Biochemist: Which surface does this minibinder cover on the Zn-finger domain-containing protein from Gigaspora margarita?

Target: MEQNNLNNRIVKIYSSVTIQNGLKIHTTNSYYEKDCYSNIAVAMNFEELSEYLSDHGICYRQVYLLTKIELEAKIFNLALIQWYDFKSKKTLFYYGCPRLQLTEIYNIIDIEAIKNNVHIIPRFDKDNDYLVNKYIF

Starting binder: MSFHEASDELMIQIQILWLRKRGEVSTPVDVDYSNKLVNEIIKNIDNYSKRERRIYRNQVRQIIRLLKDEKSKEAKKARKRYKELLKKLN

Folding the sequences together gives this model.
């Protein structure tokens, strides 16, 4: 007897994926102590732009899970992401670099929607306070 | 059921429900699977750390939110089970 065909799903979990521009994206837990390759820049959609502050229409996310789901004879390449948001509404930028905090907001995106990785640096001796390094790529 | 196994299953549920919301899949909400997963987490609830329970709460809230948009009796039953789990995770 065939196993459960209703769950004709196959789920594979990846530590990394290469996006269309050739850059490699890692999950925050897949690289032994580093998450420098787990941060991404994503263009905000209209609904997000109306509700959240942006860096010229760009938002920043951290990748926690990369999956390939095969379901109903379809393949879905998905990322579970965690949102960065601006750390302070009074000091949005430090030397032109967005100043961020990691939030408890999670969402899902298609891996194909990821355009770039970004380098995000924790501010020295600060809790949940980060800078987007816009000058290194 | 370990934290990692249960957390992965919750995140898979989130992704499937998200795909359903987008109209990408039509697979019915599986209330029996939700019952099994909720029961396993509750059974082991005292073995999870405060951090692990916090992660569970976040995942379960996402599932509850996604199930709100589902109209089937199965989705309403599953949503009720996840709400029960959320109360126990506090």
């Amino acid at each position: 007897m065939e196993q459960n065909n209703l769950n004709n799903r196959i789920v594979k979990i990846y530590s990394s994926v290469t996006i269309q521009n050739g850059l490699k994206i890692h999950t925050t837990n897949s690289y032994y102590e580093k998450d420098c390759y787990s941060n991404i820049a994503v263009a905000m959609n209209f609904e997000e732009l109306s509700e959240y502050l942006s860096d010229h229409g760009i938002c920043y996310r951290q990748v926690y899970l990369l999956t390939k789901i095969e379901l109903e004879a379809k393949i879905f390449n998905l990322a579970l992401i965690q949102w960065y948001d601006f750390k302070s509404k009074k000091t949005l930028f430090y030397y032109g670099c967005p100043r961020l905090q990691l939030t408890e907001i999670y969402n899902i995106i298609d891996i194909e929607a990821i355009k770039n990785n970004v380098h995000i640096i924790p501010r020295f001796d600060k809790d949940n306070d980060y800078l987007v390094n816009k000058y290194i790529f | 059921m370990s934290f990692h196994e249960a957390s992965d299953e919750l995140m898979i549920q989130i992704q499937i429900l998200w795909l359903r919301k987008r109209g990408e899949v039509s697979t019915p909400v599986d209330v029996d699977y939700s019952n099994k997963l909720v029961n396993e987490i509750i059974k082991n609830i005292d073995n999870y750390s405060k951090r692990e329970r916090r992660i569970y709460r976040n995942q379960v809230r996402q599932i509850i939110r996604l199930l709100k948009d589902e109209k089937s009796k199965e989705a309403k039953k599953a949503r009720k089970r996840y709400k029960e789990l959320l109360k126990k995770l506090n």

Structural biologist: A largely hydrophobic stretch of strands, including target I69, F76, L78 and I108, bordered by charged loop residues R9 and E72. All structures and binding changes here are computed, not measured. Each mutant is compared with the template, the best design so far, and every swap is in the binder.

Biochemist: What's the verdict on S26I: tighter, looser or the same?

Structural biologist: About the same, as predicted. This loop serine hydrogen-bonds to target E72 through both side chain and backbone. Isoleucine keeps only the backbone bond, so the hydroxyl seems dispensable.

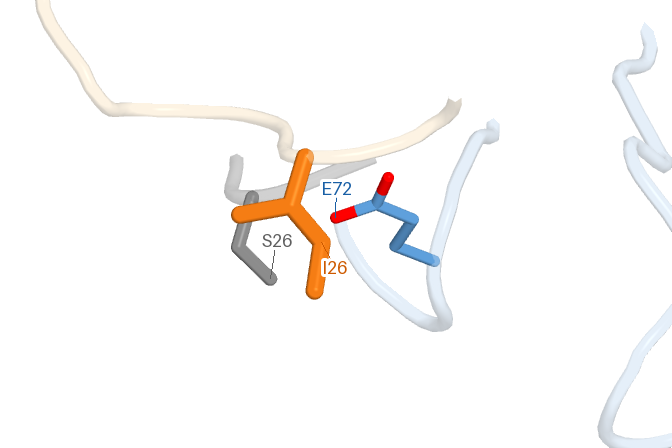
S26I beside target E72, with the old side chain gray, the new one orange and target residues blue. Throughout, dashed lines are the polar contacts of just the one model drawn; the discussion ignores those that don't recur across predictions.

Biochemist: What does Q13R do to the interaction?

Structural biologist: Nothing notable in the model. The helix 1 glutamine grazes target R9. Arginine puts a like charge there, and binder E9 loses its salt bridge to R9, apparently at little cost.

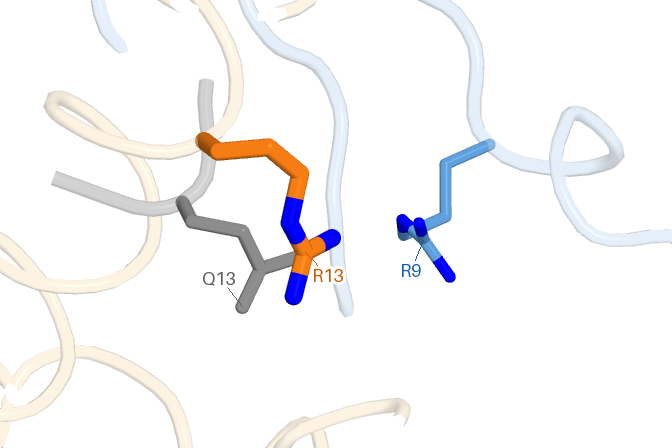
Q13R with target R9.

Biochemist: Would D8M bind any differently from the template?

Structural biologist: No, predicted binding is essentially unchanged. Methionine keeps this helix 1 position against target I13 and also reaches L65, while binder M11 gains target Y64. Losing binder E9's salt bridge may offset the extra packing.

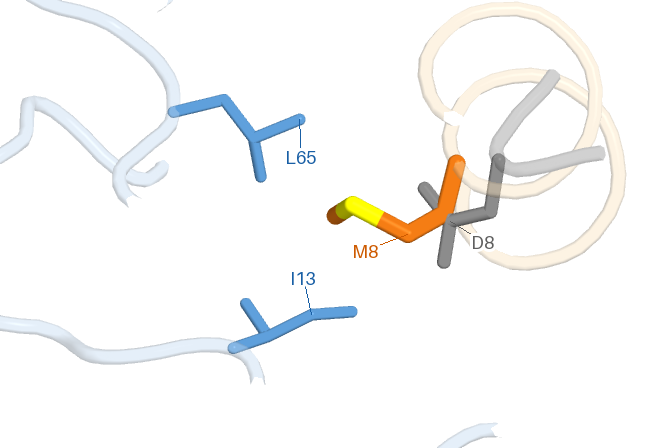
D8M with target I13 and L65.

Biochemist: Tighter or looser after Q13M+W18K?

Structural biologist: Looser, by prediction, and the mutant can't be placed reliably. In helix 1, binder Q13 only skims target R9, whereas W18 rests on target L78 and I108. Lysine would suit that greasy patch poorly, though neither swap is tested alone.

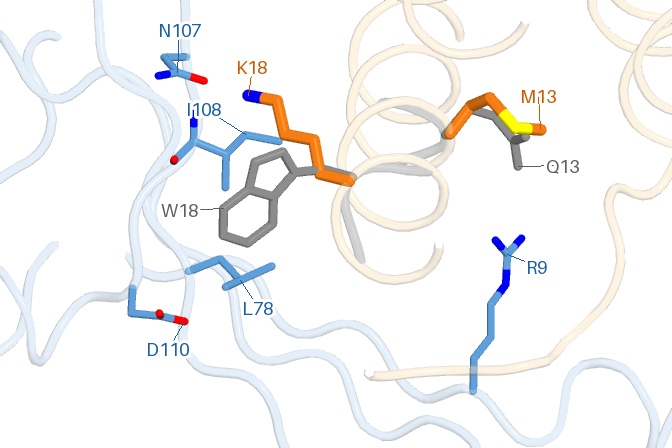
Q13M+W18K laid onto the template's pose, with target R9, L78 and I108.

Biochemist: True or false: Y33L binds less tightly than the template.

Structural biologist: False; it's predicted to bind more tightly, and becomes the template. Either side chain at this helix 2 position merely brushes target R9. Binder T27 gains packing against target L71, so the benefit may be indirect; the local contacts don't explain it.

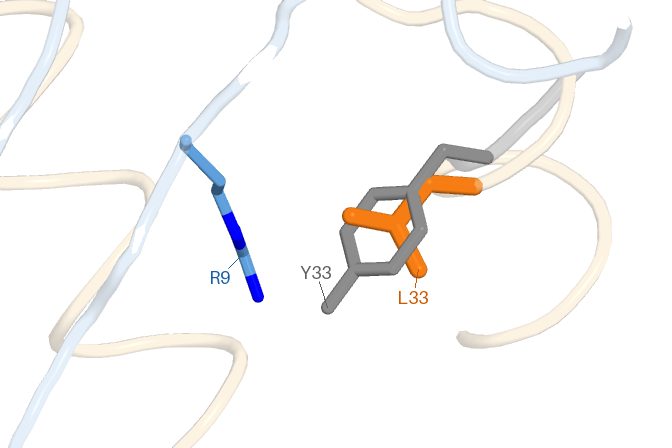
Y33L near target R9, with the old binder laid onto the new pose.

Biochemist: What happens if we go with H4E+N58K?

Structural biologist: Modelled binding weakens, and the pose changes. In helix 1, binder H4 hardly reaches target N29, while glutamate forms salt bridges with target R123 and K126. In helix 3, binder N58 hydrogen-bonds to target E104 and Y106, but lysine only grazes target F124. The new charge pairs apparently don't repay the rearrangement.

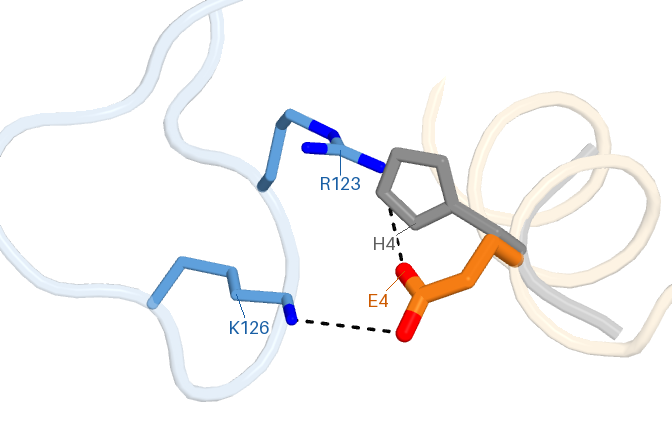
H4E with target R123 and K126, the old binder laid onto the new pose.

Biochemist: Your verdict on R51Y+N58L?

Structural biologist: Far looser, the model says. Binder R51, in helix 3, has no stable partner; tyrosine lies against target S30 and Y31, hydrogen-bonding to Y37 and the S30 backbone. Leucine touches target E104 and Y106 without asparagine's hydrogen bonds, and binder Q62 leaves Y106. Those losses may outweigh the gains, but the swaps can't be separated.

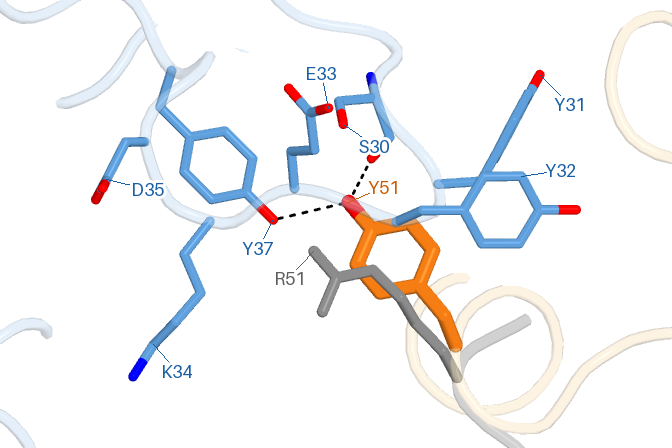
R51Y with target S30, Y31 and Y37.

Biochemist: How does Q62M affect the interaction?

Structural biologist: It's expected to hold steady. This helix 3 glutamine already leans on target Y106. Methionine adds target L80, a reasonable hydrophobic match that brings no evident benefit.

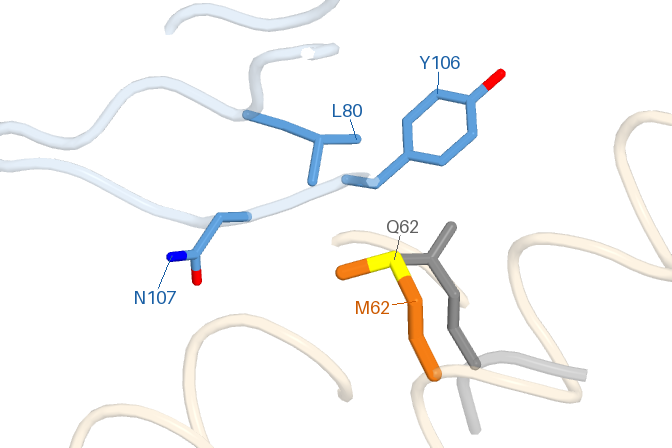
Q62M with target L80 and Y106.

Biochemist: Would Q62G bind any differently?

Structural biologist: Essentially no differently, in the prediction. Glycine gives up the contact with target Y106. Since neither adding nor removing packing matters much, this side chain probably contributes little.

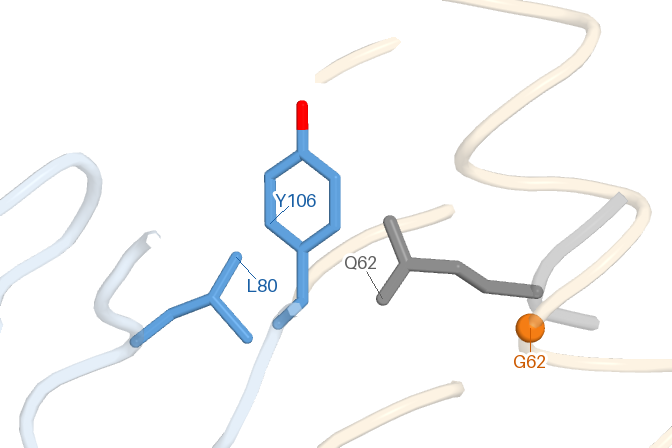
Q62G with target L80 and Y106.

Biochemist: Tighter or looser with N58R?

Structural biologist: Tighter, as computed, and it joins Y33L in the template. Arginine keeps the packing and hydrogen bond with target Y106, although the bond to target E104 and binder Q62's packing disappear. Its long, flat-ended side chain may suit the aromatic ring, but the contacts alone don't explain the gain.

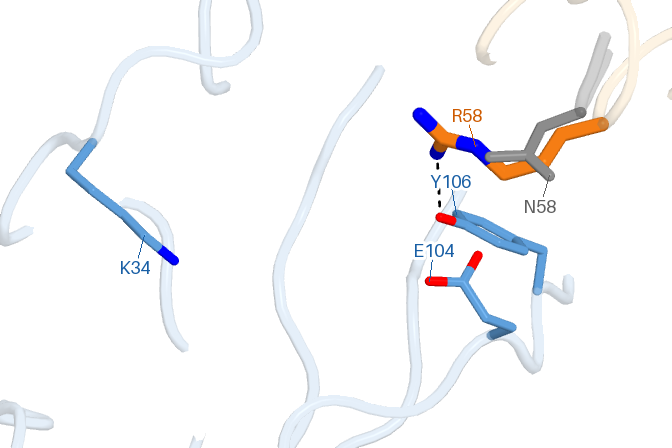
N58R with target E104 and Y106.

Biochemist: True or false: F3Y weakens binding.

Structural biologist: True, and the predicted loss is large. Neither ring makes a lasting target contact from this spot in helix 1, yet the pose changes. The contacts don't reveal why an added hydroxyl matters so much.

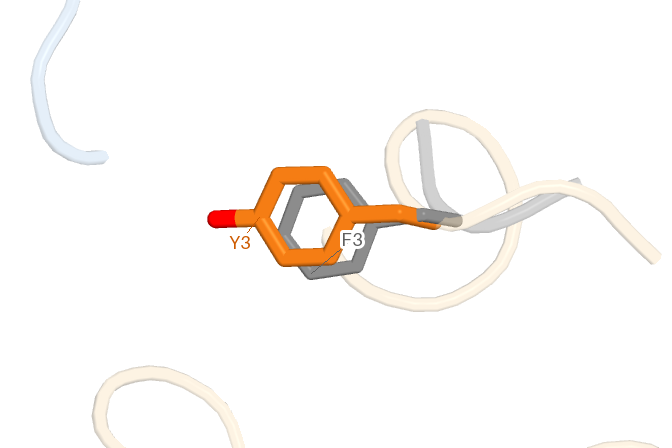
F3Y, with the old binder laid onto the new pose.

Biochemist: What happens with I16Y+T27Q?

Structural biologist: Predicted binding gets far weaker, with no trustworthy pose. Binder I16, in helix 1, lightly touches target R9, I69 and L71. The loop threonine sits against target N7 and L71 and bonds to E72 through backbone and side chain. Larger residues might disrupt that fit, though either swap could be responsible.

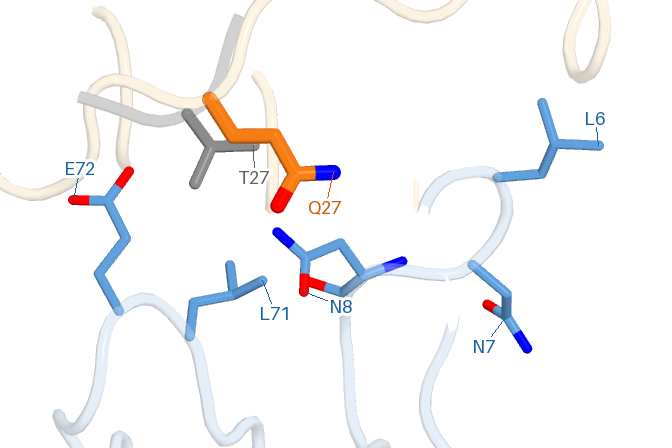
T27Q with target N7, L71 and E72.

Biochemist: And the verdict on Q15V+R51V?

Structural biologist: Far tighter in the model, so both enter the template. In helix 1, valine drops glutamine's hydrogen bond to target T67 but stays against I69 and I108. Binder I12 gains target I13 and T67, and binder I14 gains target L80. Position 51 goes from skimming target Y31 and E33 to resting on Y31, while binder R58 loses its hydrogen bond to target Y106. Smaller nonpolar residues may let the helices settle closer; the credit belongs to the pair.

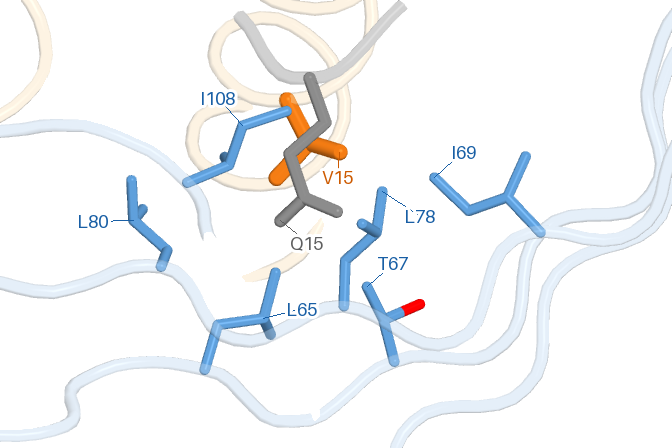
Q15V with target T67, I69 and I108.

Biochemist: What does E24D+E52D do to the interaction?

Structural biologist: Nothing notable is predicted. Binder loop position 24 retains its backbone bond to target K74 and its packing against F76. In helix 3, position 52 trades packing and a hydrogen bond with target Y31 for a bond to Y32, and binder R22 gains a salt bridge to target D110. The shorter acids seem adequate together.

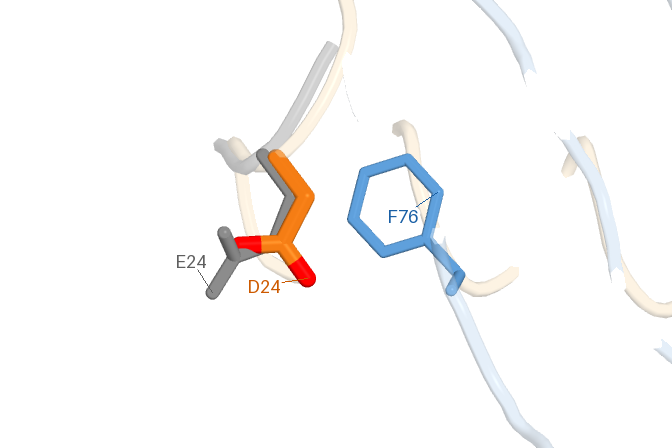
E24D with target F76.

Biochemist: Would V25A bind any differently?

Structural biologist: No, computed binding is roughly equal. The loop valine nestles against target L71, E72 and F76; alanine scarcely reaches the first two, and binder I16 loses target L71. Perhaps the loop's backbone bonds matter more than this packing.

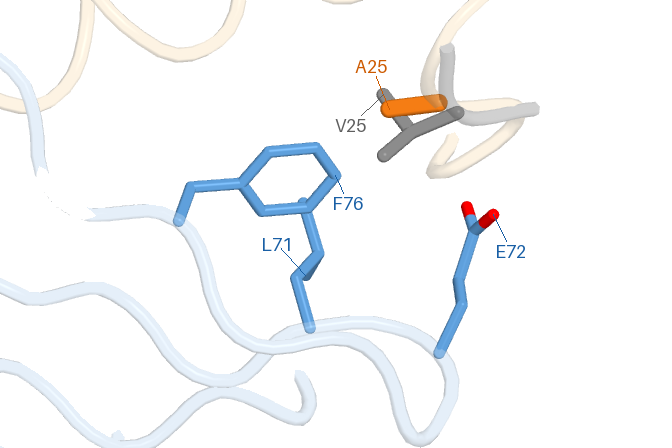
V25A with target L71, E72 and F76.

Biochemist: Tighter or looser after Q13K+I14Y?

Structural biologist: Looser, by prediction. Lysine loses glutamine's faint contact with target R9, while tyrosine extends its position's reach from target L80 to I108 as well. However, binder W18 loses target Y106 and N107, and binder E9's salt bridge breaks. The ring may crowd the tryptophan, though lysine could contribute too.

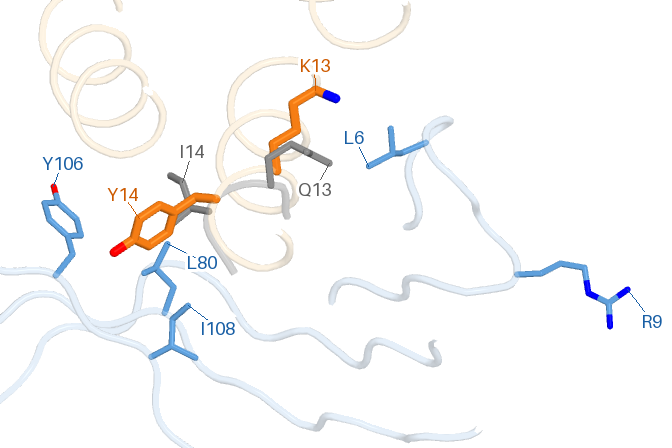
Q13K+I14Y with target R9, L80, Y106 and I108.

Biochemist: What happens if we take E9L+R22G?

Structural biologist: Binding is expected to weaken. In helix 1, leucine replaces the salt bridge to target R9 with a glancing contact at target L6. Glycine removes arginine's packing against target I108 and its hydrogen bond to that backbone. Binder V15 gains target T67, apparently too little to replace those polar links.

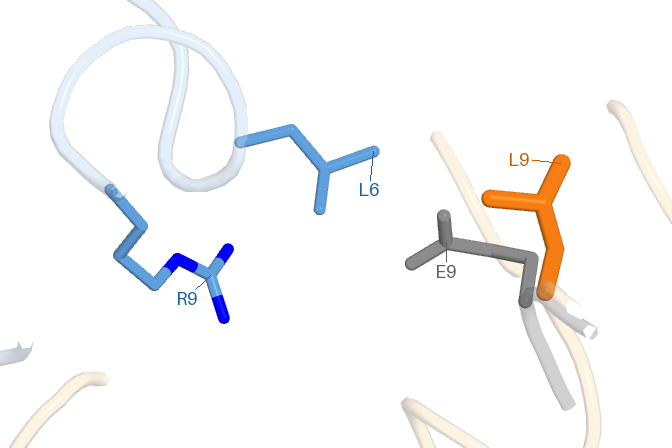
E9L with target L6 and R9.

Biochemist: Which design comes out best overall?

Structural biologist: Q15V+Y33L+R51V+N58R, predicted to bind far more tightly than the start.

Final binder: MSFHEASDELMIQIVILWLRKRGEVSTPVDVDLSNKLVNEIIKNIDNYSKVERRIYRRQVRQIIRLLKDEKSKEAKKARKRYKELLKKLN

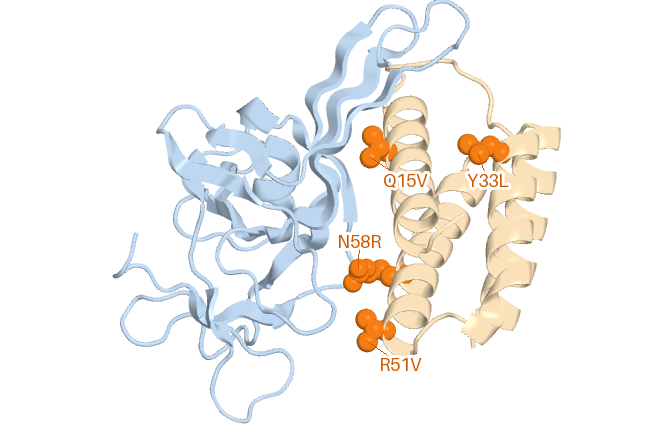
The final complex, with the target pale blue, the binder pale orange and side chains that differ from the start as orange spheres.

Biochemist: So what does this target want from a binder?

Structural biologist: The predictions favor a hydrophobic helix 1 face, binder M11, I12, I14, V15, I16, W18 and L19, spread across the target's strands. They favor compact valines at binder 15 and 51 together, leucine at 33, and arginine at 58 against target Y106. At the edges, they favor keeping the binder's E9 and R22 as a pair, facing target R9 and I108, and its loop backbone bonded to target E72 and K74.

Binder positions 8, 25, 26 and 62 look tolerant, and extra contacts alone guarantee nothing. The predictions argue against F3Y, and against the combinations that put charge at binder 18, bulky rings at 14, 16 or 51, or lysine or leucine at 58.